# Side-chain replacements in a minibinder against FtsE

The target was the cell division ATP-binding protein FtsE.

Target sequence: MIKIKNLTHYYNNDKAIDDISLNINSGEFISFIGESGSGKSTLLSILSTLLKPTSGDVYFNNLNYTDILNIDKFRKENIGFIFQFHYLINYLTVKENIKLANKRVKDEEIKNLLSTLGIENLIDKYPNEISGGQRQRVAIARALINNPKVIFADEPTGNLDSNNSLKVFKLFKKLSKKGTTIIVATHDKNLAKMANKIYELKDGKIDEKII

Starting binder sequence: SREFLIQALRFKLISKQLIERLKDRPEIDEIRLEAGEYTLIVRREDGGFKVIFSDDDNEVELN

All structures, and every gain, loss or unchanged result reported here, were computed rather than measured.

## 1. R2Y/K16Y

In simulations of the complex, R2Y/K16Y was predicted to bind far less favorably than the baseline, the starting design. Binder Arg2 and Lys16, both helical, had formed salt bridges with target Asp14 and Asp72, respectively. Tyrosine cannot supply that charge, but without a reliable pose the cause remained uncertain.

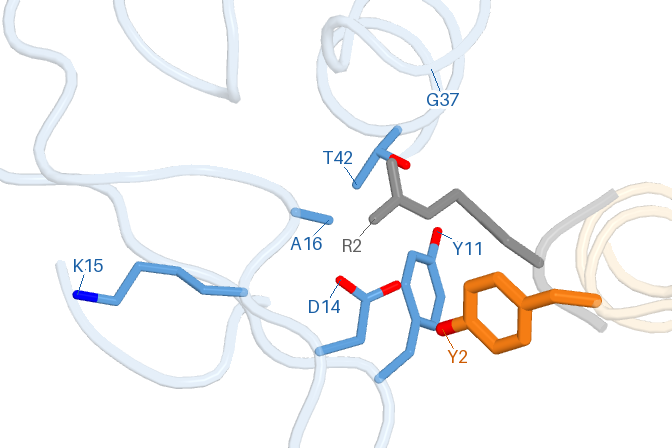
R2Y, laid onto the baseline pose near target Tyr11 and Asp14, with the old side chain gray, the new one orange and target residues blue. Dashes in these pictures mark polar contacts in a single prediction; the text counts only contacts that most of the models share.

## 2. L18E/L33Q

With L18E/L33Q included, the binder was predicted to underperform the baseline badly. Its helical Leu18 had rested against target Ile89 and Leu100, and Leu33, on its first strand, against Tyr87 and Ile89. No dependable pose emerged, though polar groups plausibly suited this hydrophobic surface poorly.

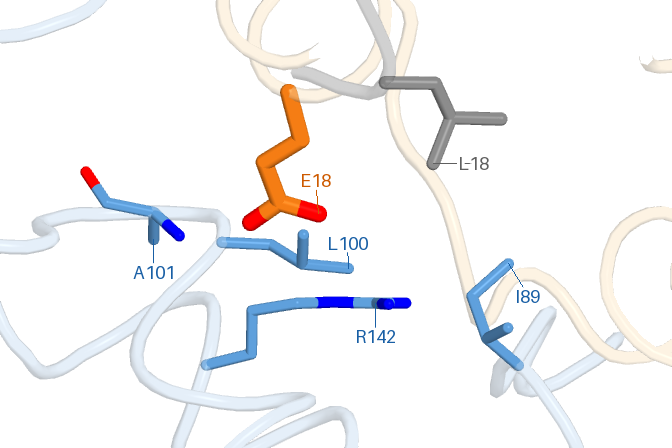
L18E, superimposed on the baseline pose beside target Ile89 and Leu100.

## 3. I6M/R32H

I6M/R32H produced looser predicted binding than the baseline. Binder Ile6 had lain against target Ser41, while Arg32 only grazed Tyr91. The candidate could not be placed confidently, leaving the loss unexplained.

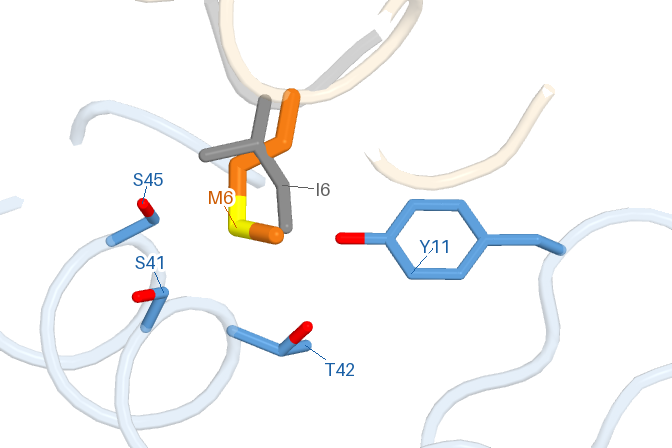
I6M near target Ser41 and Thr42.

## 4. R2N/R10E

The R2N/R10E candidate was computed to bind less favorably than the baseline. Binder Arg10 had contacted target Phe83 and paired with Asp154, which glutamate might repel. However, the Arg2 charge was also removed, and the pose was too uncertain to test either explanation.

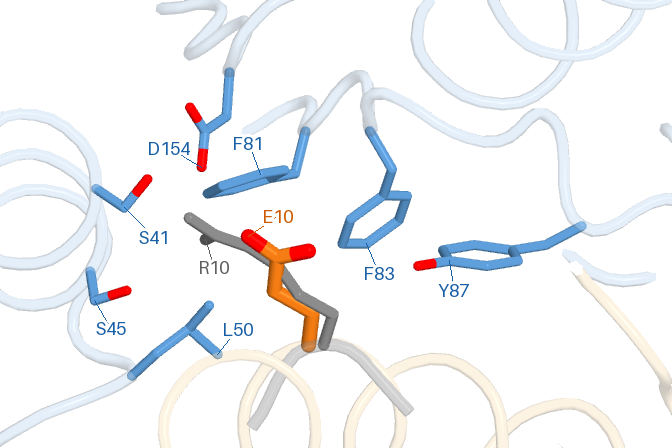
R10E near target Phe83 and Asp154.

## 5. R2P/I14V

Carrying R2P/I14V, the binder was expected to track the baseline closely, and neither replacement was kept. Binder Pro2 still touched target Tyr11 but lacked arginine's salt bridge to Asp14 and hydrogen bond to the Gly37 backbone, suggesting that these were dispensable here. Binder Val14, like isoleucine, met target Tyr87.

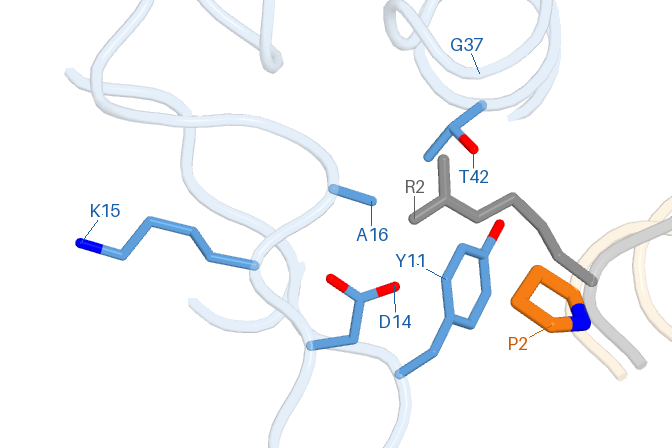
R2P beside target Tyr11 and Asp14.

## 6. Q17Y/I31E

Compared with the baseline, Q17Y/I31E gave much looser computed binding. Binder Gln17 had contacted target Leu100, and Ile31 had contacted Tyr91. Added bulk in the helix or charge in the strand may have interfered, but no trustworthy pose was obtained.

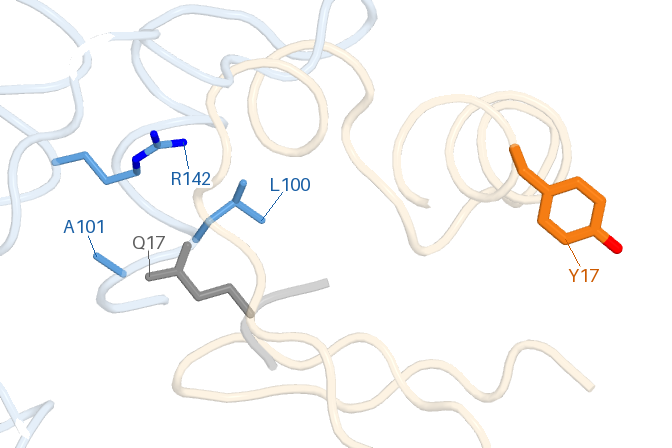
Q17Y, overlaid on the baseline pose near target Leu100.

## 7. L5E/I14M

In simulations, L5E/I14M was predicted to bind more favorably than the baseline and replaced it. Binder positions 5 and 14 kept their respective partners, target Tyr11 and Tyr87. Elsewhere, binder Gln7 and Tyr38 gained contact with target Phe85, and Leu13 with Phe83. Flexible methionine may have eased the fit against these aromatic residues, although its contribution was not isolated.

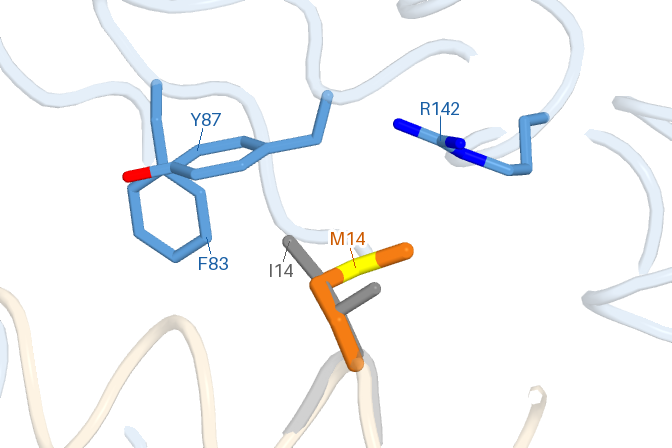
I14M beside target Phe83 and Tyr87.

## 8. E5A/L9P

With E5A/L9P, the binder was predicted to fall short of the new baseline. Binder Ala5 still reached target Tyr11, but Pro9 retained only Leu50 of the Leu50–Leu51 pair, and binder Leu13 lost target Phe81 and Phe83. Proline lacks a backbone amide hydrogen and may have distorted the helix.

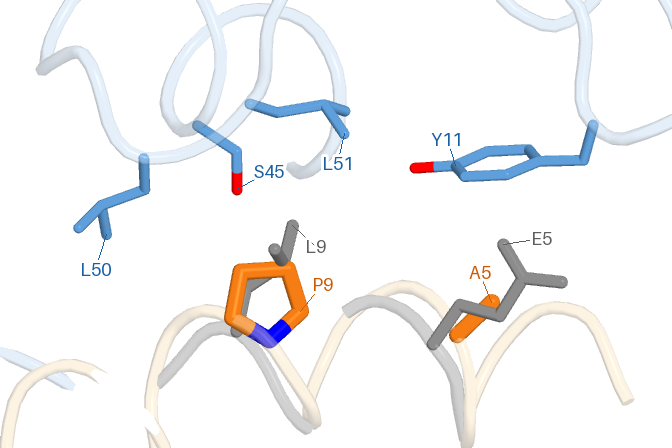
L9P and E5A near target Tyr11, Leu50 and Leu51.

## 9. L9A/L13Y/Q17L

L9A/L13Y/Q17L produced much tighter predicted binding than the baseline, and all three replacements were carried forward. Despite its size, binder Ala9 still touched target Leu50 and Leu51. Binder Tyr13 kept target Leu50 and Phe81, lost Phe83 and gained Arg75, while Leu17 offered target Leu100 a hydrophobic partner in place of glutamine. Alanine may have left room for the ring one helical turn away, but the individual contributions could not be separated.

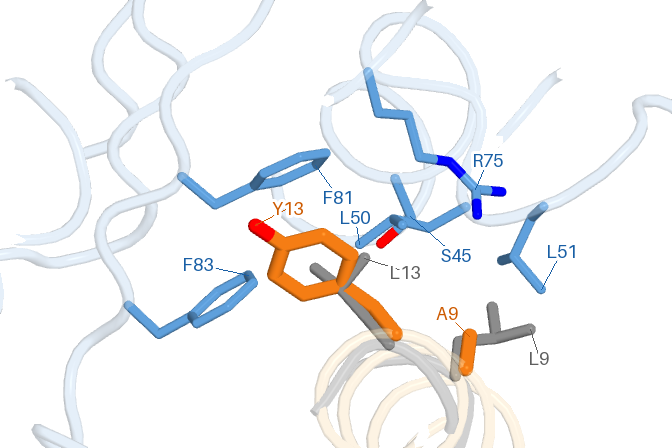
L13Y and L9A among target Leu50, Leu51, Arg75 and Phe81.

## 10. R2G/R10W

The R2G/R10W candidate was computed to bind far less favorably than the updated baseline. Binder Gly2 scarcely reached target Tyr11. Binder Trp10 contacted target Leu50 and Phe83 but gave up arginine's contact with Tyr87 and salt bridge to Asp154. Since R2P had been tolerated earlier, position 10 was the likelier cause, though glycine could also have loosened the helix.

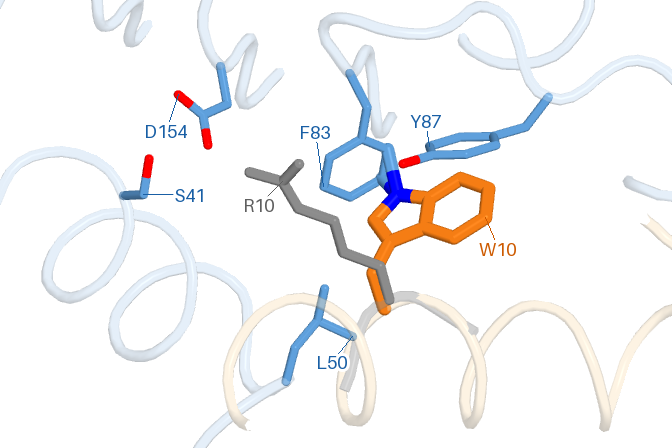
R10W near target Leu50, Phe83 and Asp154.

## 11. R2D/Q7W/R32M

With R2D/Q7W/R32M present, the binder was expected to trail the baseline widely. Binder Asp2 put a negative charge near target Asp14, and Met32 lacked the backbone hydrogen bond that Arg32 now made to target Tyr91. Binder Trp7 exchanged a hydrogen bond to target Tyr87 for packing against Phe85 and Tyr87, while Met14 and Leu17 lost their target partners. Repulsion and crowding may both have contributed.

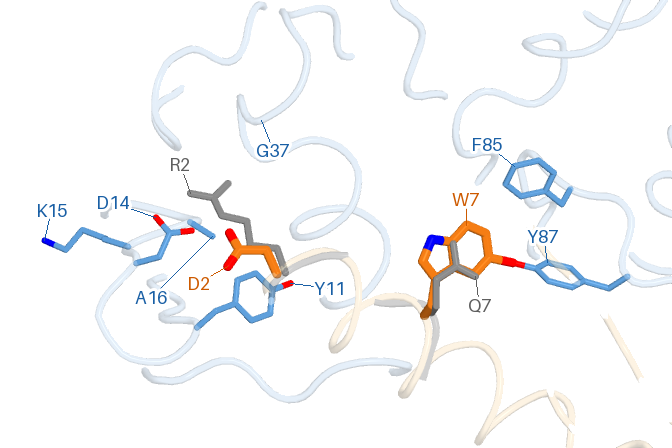
R2D and Q7W near target Asp14, Phe85 and Tyr87.

## 12. A9W/R32M

Relative to the baseline, A9W/R32M gave much looser modelled binding. Binder Trp9 lost target Leu51 but spread across Ser41, Ser45, Leu50, Phe81 and Phe83, while Met32 again lacked the bond to Tyr91. Broader contact evidently did not ensure a better fit, perhaps because the indole was too bulky.

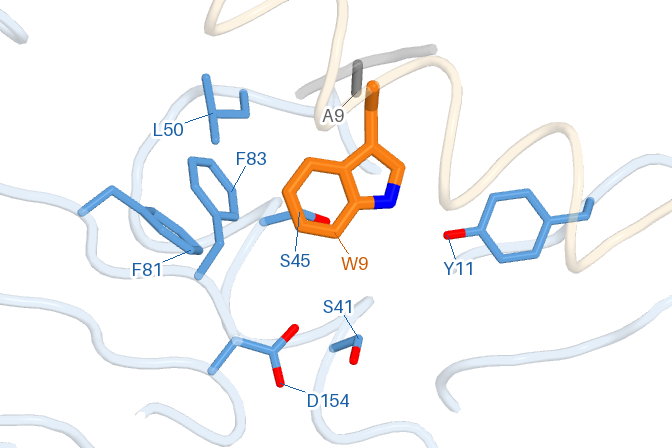
A9W among target Ser45, Leu50, Phe81 and Phe83.

## 13. D24S/L33I

In simulations, D24S/L33I was predicted to bind far less favorably than the baseline. Binder Ser24 largely withdrew from target Lys103, which aspartate had contacted, while Ile33 retained leucine's partners, target Tyr87 and Ile89. These modest changes did not explain so large a loss.

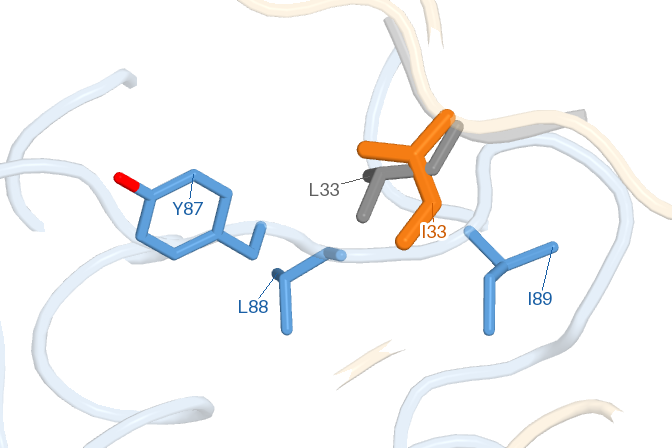
L33I beside target Tyr87 and Ile89.

## 14. L18I/R32K

With L18I/R32K included, the binder was predicted to match the baseline, which was retained. Binder Ile18 kept target Ile89 but lost Leu100, and Lys32 preserved the backbone hydrogen bond to Tyr91. Conserving hydrophobicity at one position and charge at the other apparently sufficed.

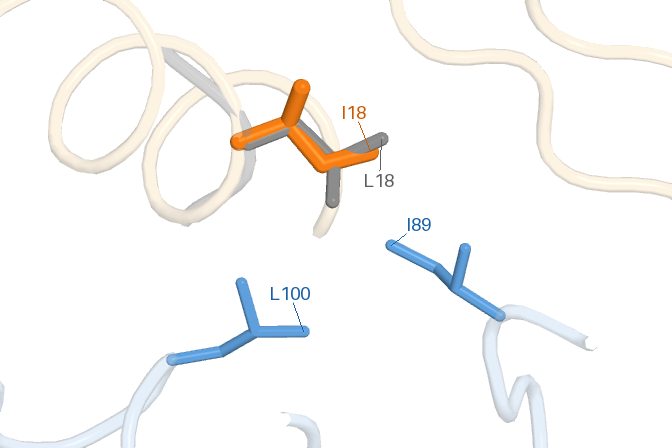
L18I near target Ile89 and Leu100.

## 15. A9M/R10K

A9M/R10K produced much looser computed binding than the baseline. Binder Met9 held target Leu51 but lost Leu50. Binder Lys10 kept target Phe83 and the Asp154 salt bridge but lost Tyr87. Positive charge alone was thus insufficient in this pairing; arginine's flat guanidinium group, alanine's compactness or both may have mattered.

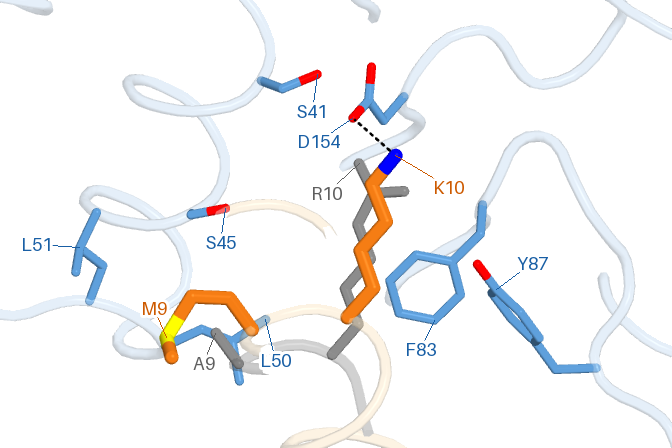
R10K and A9M near target Leu50, Leu51, Phe83 and Asp154.

## 16. K23E/F53L

The K23E/F53L candidate was computed to bind more favorably than the baseline and succeeded it. Neither position, one helical and one on the third strand, made steady target contact before or after, so the effect was presumably indirect. Binder Glu20 and Asp24 gained salt bridges with target Lys76 and Lys103, respectively, and Tyr13 reached Phe83, although binder Arg21 lost its bridge to target Glu96.

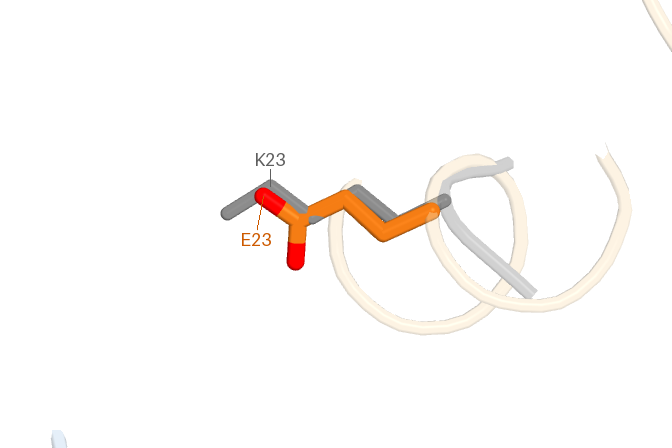
K23E, with no target residue close enough to be drawn.

## 17. R2N/A9P/F11L

Given R2N/A9P/F11L, the binder was expected to underperform the new baseline severely. Binder Asn2 reduced the salt bridge with target Asp14 to a hydrogen bond, and Leu11, like phenylalanine, contacted target Tyr87. Binder Pro9 again missed target Leu51, while Arg10 lost Tyr87 and Tyr13 lost Phe81, consistent with a disturbed helix.

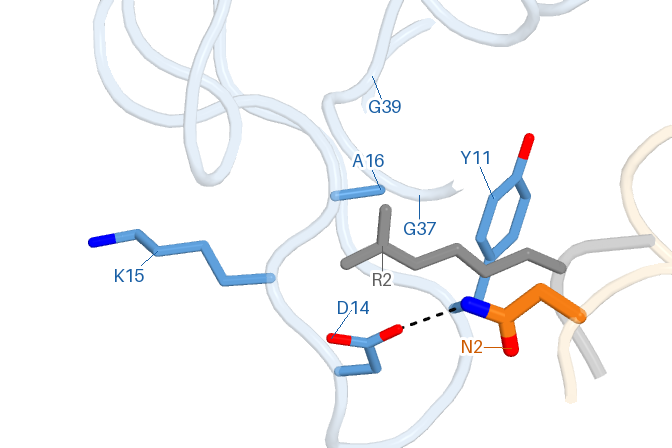
R2N near target Tyr11 and Asp14.

## 18. E5Q/D24S/E30R

E5Q/D24S/E30R gave predicted binding equivalent to the baseline and was not adopted. Binder Gln5 retained target Tyr11, position 30 still only brushed Tyr91, and Ser24 forfeited the Lys103 salt bridge. Tolerance of D24S here cast suspicion on L33I in candidate 13, although the backgrounds differed.

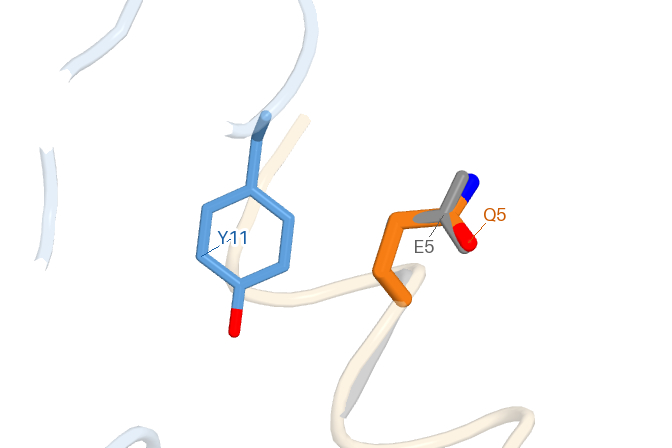
E5Q beside target Tyr11.

## The resulting design and its interface

Candidate 16 was the best overall, combining L5E/I14M, L9A/L13Y/Q17L and K23E/F53L. It had a confidently modelled interface and was predicted to bind far more favorably than the starting design.

Final binder sequence: SREFEIQAARFKYMSKLLIERLEDRPEIDEIRLEAGEYTLIVRREDGGFKVILSDDDNEVELN

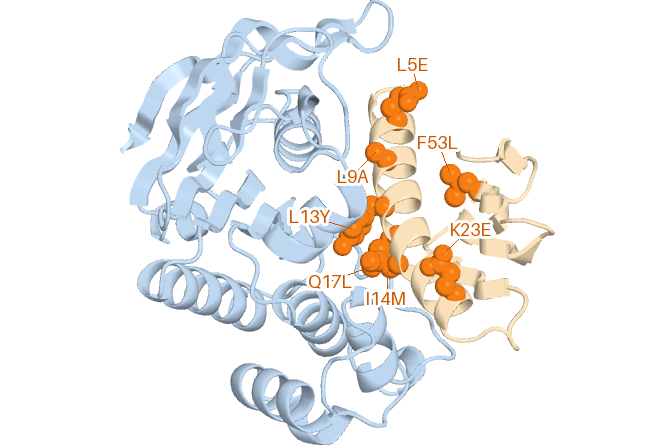
The final complex, with the target pale blue, the binder pale orange and side chains differing from the start as orange spheres.

The predictions favored an unbroken binder helix with compact alanine at position 9 against target Leu50 and Leu51, tyrosine at 13 against Leu50, Arg75, Phe81 and Phe83, and arginine at 10 to contact Phe83 and Tyr87 while pairing with Asp154. They also favored hydrophobic side chains over target Tyr87, Ile89 and Leu100: binder Phe11, Met14, Leu17 and leucine or isoleucine at 18, supported by Ile31 and Leu33 from the strand. Arginine or lysine suited binder position 32. At the margins, binder Lys16 and Glu20 complemented target Asp72 and Lys76, whereas the salt bridges of Arg2 and Asp24 appeared dispensable in some combinations.

The predictions disfavored candidates with proline, tryptophan or methionine at binder position 9, replacements of Arg10, acidic residues facing target Asp14 or Asp154, or polar residues at positions 18, 31 and 33. Even isoleucine at 33 was suspect. Because every candidate combined replacements, each preference remained an inference.